# A nanobody against a gamma-glutamylcyclotransferase family protein

This site on a Rubritalea gamma-glutamylcyclotransferase family protein poses a mixed chemical problem. Aromatic rings lie among acidic side chains and loop backbone, so a binder must cover nonpolar surface without leaving buried polar groups unpaired.

Target: MFEVFVYGSLRQGASNSFRMAGAELLGPGVVSGRLYRVDWYPGIKLSNDRDDASEVIGEVYRIGDSMMAALDEYEGGEYQKKSVQVRKCENCDQAIVWEYLPATEELELIESGDWMDAESP

Starting nanobody: QVQLQESGGGLVQAGGSLRLSCAASGRTDGIHESGWFRQAPGKEREFVATVLERSGIPVYADFVKGRFTLSRDNAKNMVYLQMNSLKPEDTAVYYCGAIAPRQRTGFLRRRMYWGQGTQVTVSS

Predicted starting complex, target first:
């Protein structure tokens, strides 16, 4: 079993939330980082800088091996799994997140850190 | 660019069957995932079934599990949806969708492609 932090298309109410069907939702949470609009989906850049107060809002799920493999394939080569500290989640303090690998300098920063605020199609 | 064309829709009585087909053309070598969504009048587009290219394992929405079967013919770039035991509630426009990478400004980005849809009408 794995704990994963989802912050974009996989979130409840988002375009690909169906992929989380059957997973155990542990609750909302936040991760230190900055959220960028890539296209119809976002990407997080994680932050370990104490002076960067930016947060990304998401949800933590507990998933099995088969779902982990499916999500890895869905996320593809633009992302890499990282272990992160999750705050404001009562049932989980650490999770795996898919961090966006390409450069974000030309991408729109989502200042709220919340993909659900940025846009609905 | 990927182009998707659905076919196989139509009018059928409740309890009947239909087989939807989706032909992919253009730059199909990068298709990451393909599947089916549907939209009934006045409702949001909803997930029906999808399959990731590499694993080949399909995922179904709860409401269609056991009645619909997604399959692929990779040699022909075809995705199919066999729909059995159809109900009036299945009446909708069915869309084939695909995710494929497209390079822009030196980076690959995942693009979502949709067909124009095929009408399925299930009479009671």

All structures and binding effects here are computed, not measured. Numbering is sequential along each chain, not an antibody scheme, and mutations are always in the binder.

## Trial 1

H32->V in CDR1 and M112->L in CDR3 are predicted to bind far worse than the starting design. Histidine hydrogen-bonds to the backbone of target E73 and Y74, which valine's side chain cannot do. Leucine still packs on target W40, so the visible loss is at 32, though neither mutation is tested alone.

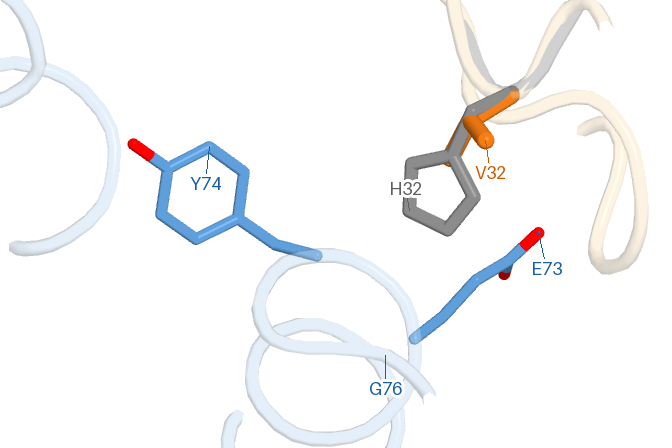
H32->V beside target E73, Y74 and G76, with old side chains gray, new ones orange and target residues blue. Dashes in these pictures mark polar contacts in a single prediction; the discussion ignores those that don't recur across predictions.

## Trial 2

E53->P in CDR2 and P101->R in CDR3 are expected to enhance affinity. Proline packs on target E73, which the glutamate only grazed, and R101 adds a salt bridge to target E78, although binder H32 stops packing on E73. Removing an acid and adding a base plausibly suits this acidic surface. This becomes the running best.

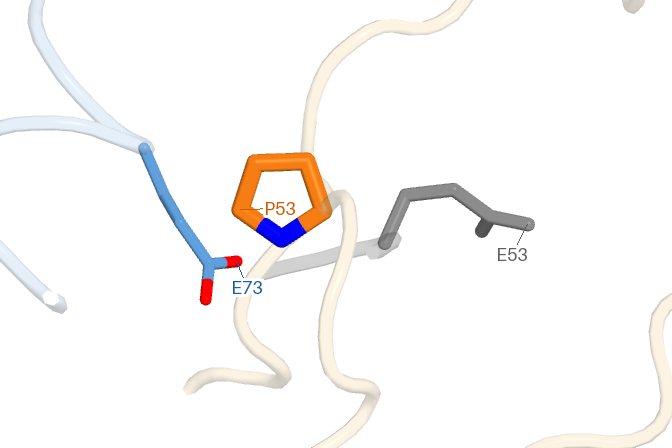
E53->P beside target E73.

## Trial 3

With E33->N in CDR1 and F107->Y, R110->S and R111->S in CDR3, predicted binding is greatly reduced, and no reliable pose emerges. In the running best, binder E33 and R111 pair with target R19 and D39, while R110 engages target W40, Y41, Y74 and E75. Short, neutral replacements probably remove too much of this anchoring.

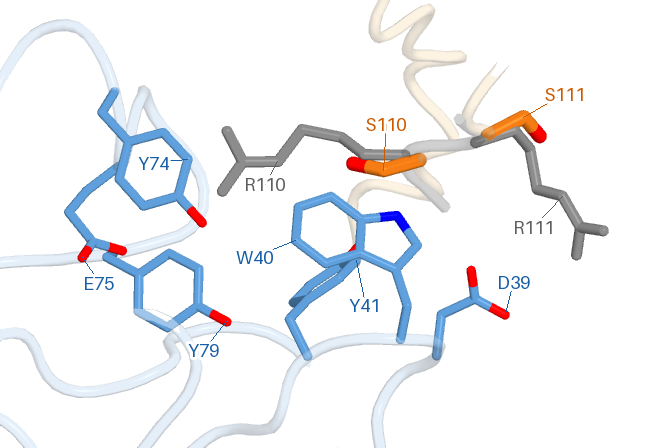
R110->S and R111->S overlaid on the earlier pose, with target D39, W40, Y41, Y74 and E75.

## Trial 4

S55->T in CDR2, with T105->G, R109->L and R110->K in CDR3, is computed to be unfavorable. The pose shifts: position 55 loses its hydrogen bonds to target E73, and 109 its bond to the target V38 backbone. Lysine retains much of the arginine's role, and 105 makes no lasting contact either way. Loosening of CDR2 may contribute, since binder L52 also leaves target A70 and E73.

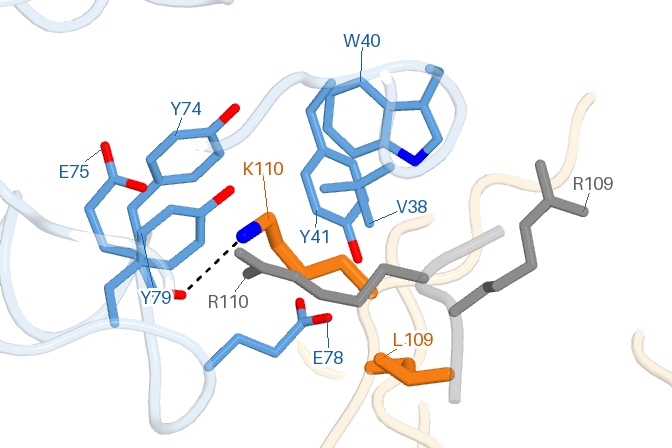
R110->K and R109->L near target V38, W40, Y41, Y74 and E75.

## Trial 5

The CDR3 mutations R102->V, R109->L, R110->K and M112->P are expected to reduce affinity. L109 trades the bond to target V38 for packing on target D39, K110 preserves the arginine's contacts, and 102 stays uninvolved. P112 still meets target W40, but binder I99 no longer packs there, perhaps because proline reshapes the loop.

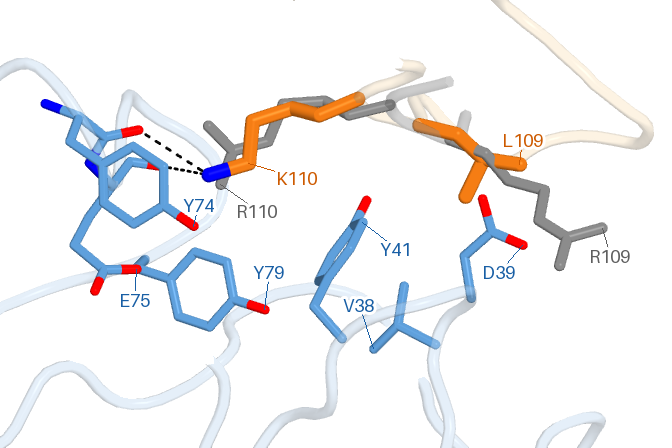
R110->K and R109->L near target V38, D39, Y41, Y74 and E75.

## Trial 6

Combining H32->R, P53->F, F107->R and R110->K is predicted to bind better. R107, replacing a ring with no stable contact, hydrogen-bonds to target Y100 and the A103 backbone and packs on target L107. K110 adds packing on target W40 and E75, and the F53 backbone bonds to target E73. R32 gives up the histidine's hydrogen bonds, so these appear dispensable here. All four mutations pass into the running best, with no way to divide the credit.

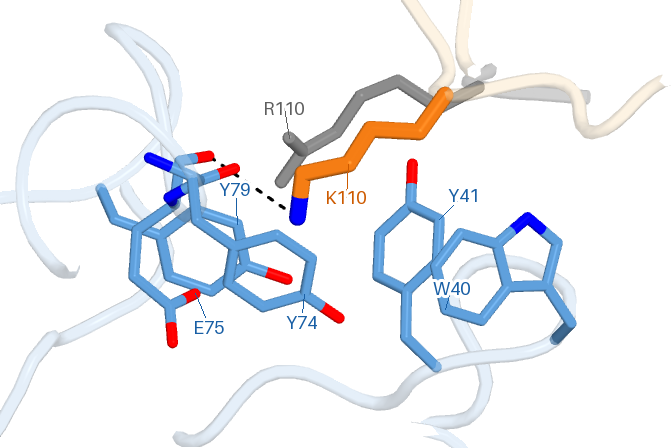
R110->K among target W40, Y41, Y74, E75 and Y79.

## Trial 7

I99->F and R107->I, both in CDR3, are computed to be strongly unfavorable. I107 loses the arginine's contacts with target Y100, A103 and L107, although binder K110 gains a salt bridge to target E75. F99 only brushes target Y74, much as isoleucine did, so any cost of its larger ring is not evident from the contacts.

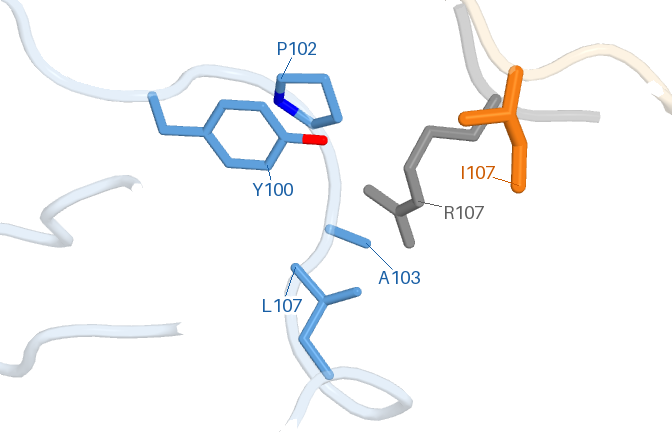
R107->I near target Y100, P102, A103 and L107.

## Trial 8

With R107->N and R111->T, predicted binding is essentially unchanged, and the running best stays. N107 exchanges the arginine's contacts for packing on target P102, position 111 remains peripheral, and binder R109 gains packing on target V38. The R107 hydrogen bonds therefore seem replaceable, which casts some suspicion on F99 in trial 7.

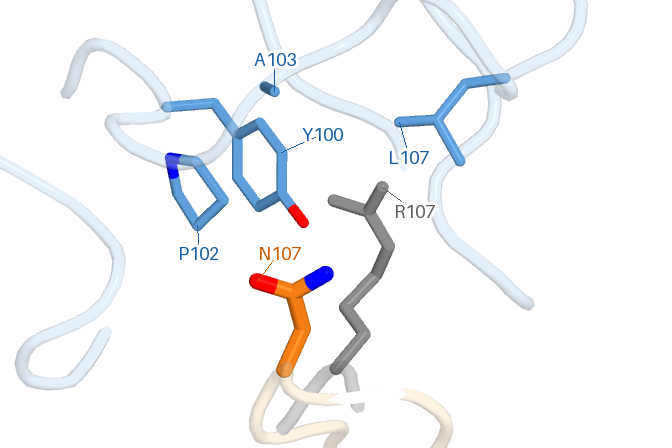
R107->N near target Y100, P102, A103 and L107.

## Trial 9

S55->T, R109->L, R111->I and M112->P are expected to reduce affinity sharply. T55 keeps its bonds to target E73 and adds packing on target A69, but CDR3 rearranges in a shifted pose. L109 loses the bond to target V38, I111 makes no lasting contact, and P112 leaves target W40. New contacts from binder R107 to target E78 and binder L108 to target W40 apparently fail to compensate.

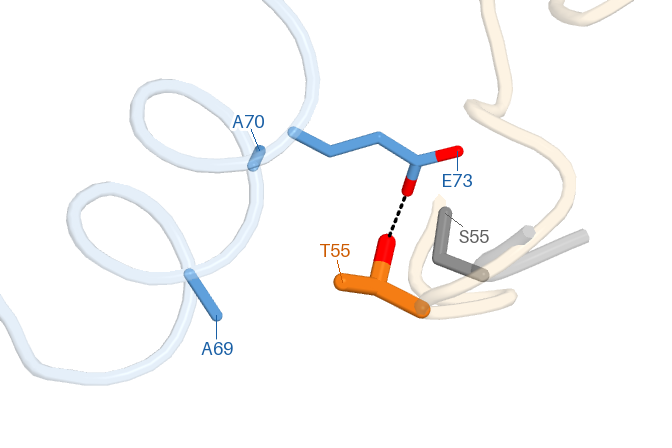
S55->T beside target A69, A70 and E73.

## Trial 10

A variant with L52->Y and F53->M in CDR2 and R109->K and R111->G in CDR3 is predicted to bind much worse. Y52 gains a hydrogen bond to target R19, but the pose moves, and binder positions 53 and 55 lose their bonds to target E73. K109 loses its bond to target V38, and G111 is out of contact. The bulkier tyrosine may push CDR2 off the target helix.

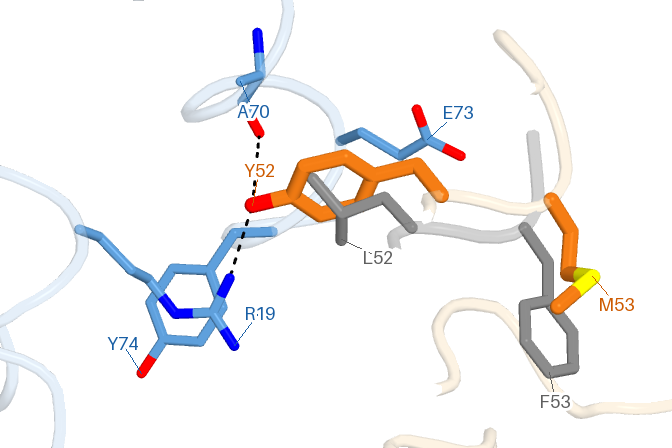
L52->Y and F53->M near target R19, A70, E73 and Y74.

## Trial 11

For E33->D, I99->L, R101->Q and R109->L, predicted binding is greatly reduced. D33 keeps the salt bridge to target R19, and L99 gains packing on target W40 and Y74. Neutral Q101, however, loses the salt bridge to target E78, and L109 the bond to target V38. The missing charge pair is a plausible cause, though not an isolated one.

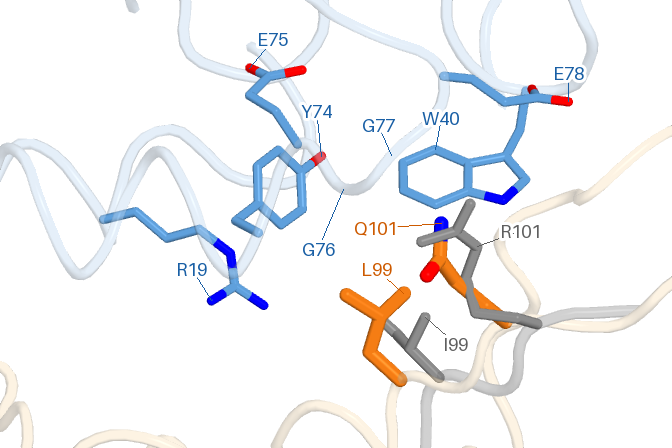
I99->L and R101->Q near target R19, W40, Y74, E75 and E78.

## Trial 12

R101->A, R107->W, K110->I and M112->V are computed to be highly unfavorable, leaving no dependable pose. Three CDR3 positive charges disappear, including the partner of target E78. Branched isoleucine and valine may also lack the reach of lysine and methionine around target W40.

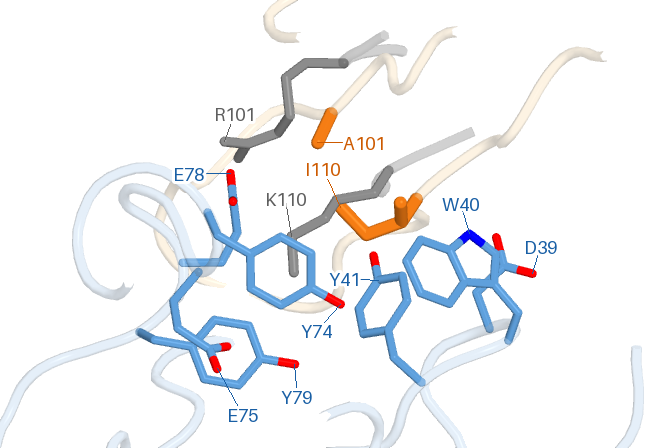
K110->I and R101->A overlaid on the earlier pose, with target W40, Y41, Y74, E75 and E78.

## Trial 13

E33->Y with R101->Y is predicted to bind far worse, and the binder cannot be placed with confidence. Tyrosine can replace neither salt bridge, to target R19 or E78, suggesting that at least one of these pairs helps hold the pose.

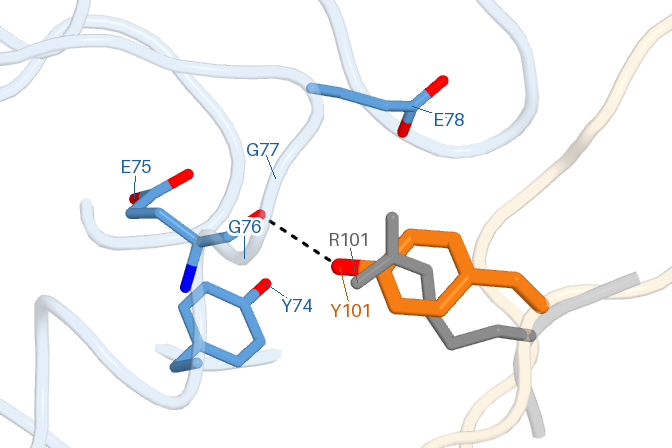
R101->Y near target Y74, E75, G76, G77 and E78.

## Trial 14

R101->P, R107->I, K110->F and R111->L are expected to reduce affinity. P101 leaves target E78, though binder R32 takes over the salt bridge, perhaps softening the loss. I107 retains only packing on target L107, and L111 remains peripheral. F110 keeps the main-chain bonds to target W40 and Y41, but its ring cannot supply lysine's bonds to the target Y74 and E75 backbone.

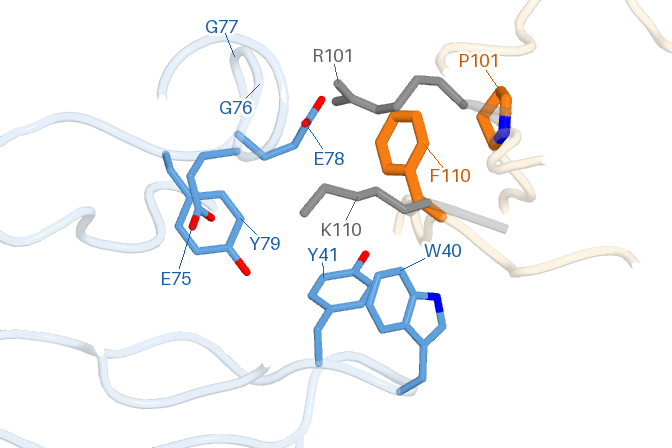
K110->F and R101->P near target W40, Y41, E75 and E78.

## Trial 15

With R109->L and R111->T, predicted binding is improved, giving a new running best. L109 swaps the bond to target V38 for packing on target D39, T111 drops out of contact, and binder R104 forms a salt bridge with D39. Removing two arginines may let R104 claim that acid. The earlier losses involving L109 may thus owe more to its companion mutations.

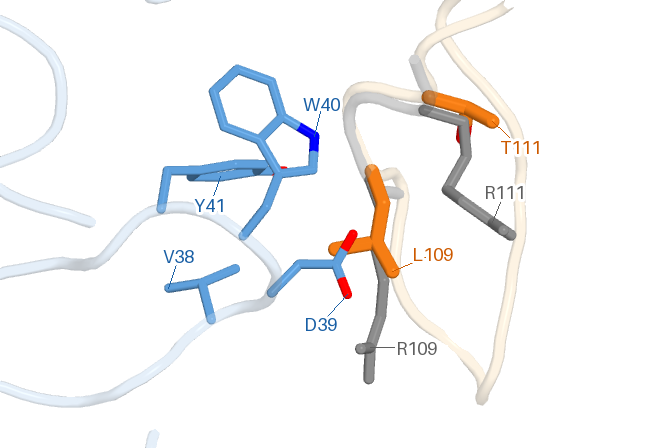
R109->L and R111->T near target V38, D39, W40 and Y41.

## What the predictions favor

The best design comes from trial 15 and is predicted to bind far better than the start, with a confidently modelled interface. It carries H32->R, E53->F, P101->R, F107->R, R109->L, R110->K and R111->T.

Final nanobody: QVQLQESGGGLVQAGGSLRLSCAASGRTDGIRESGWFRQAPGKEREFVATVLFRSGIPVYADFVKGRFTLSRDNAKNMVYLQMNSLKPEDTAVYYCGAIARRQRTGRLLKTMYWGQGTQVTVSS

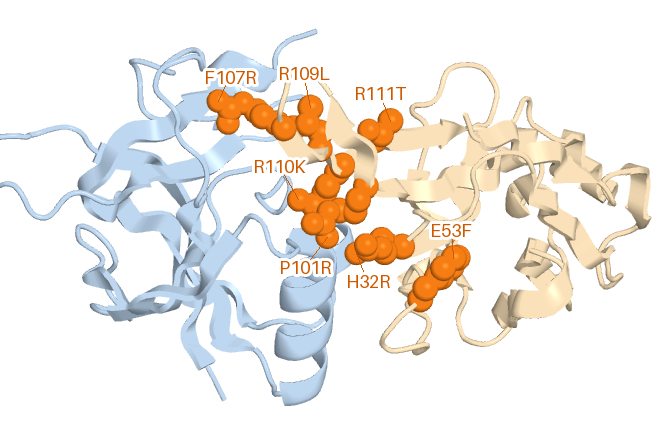
The final complex, with the target pale blue, the binder pale orange and side chains that differ from the start as orange spheres.

The predictions favor well-placed charge pairs: binder E33 with target R19, and binder R101 and R104 with target E78 and D39. Position 110 suits a long basic side chain that lies along target W40 and Y41 and hydrogen-bonds to the backbone around target E75. Position 107 accepts arginine or asparagine, while 109 and 111 need no charge.

Nonpolar packing comes from binder F37 and F47 on target F18, binder I99 on target Y74, and binder M112 on target W40. In CDR2, L52 rests on target A70 and E73, while the backbone of 53 to 55 and the small S55 hydroxyl hydrogen-bond to E73.

Every mutation was tested in combination, so the cautions are inferences. The predictions argue against losing the charge at 33, 101 or 110, enlarging 52 or 55, and replacing I99 or M112.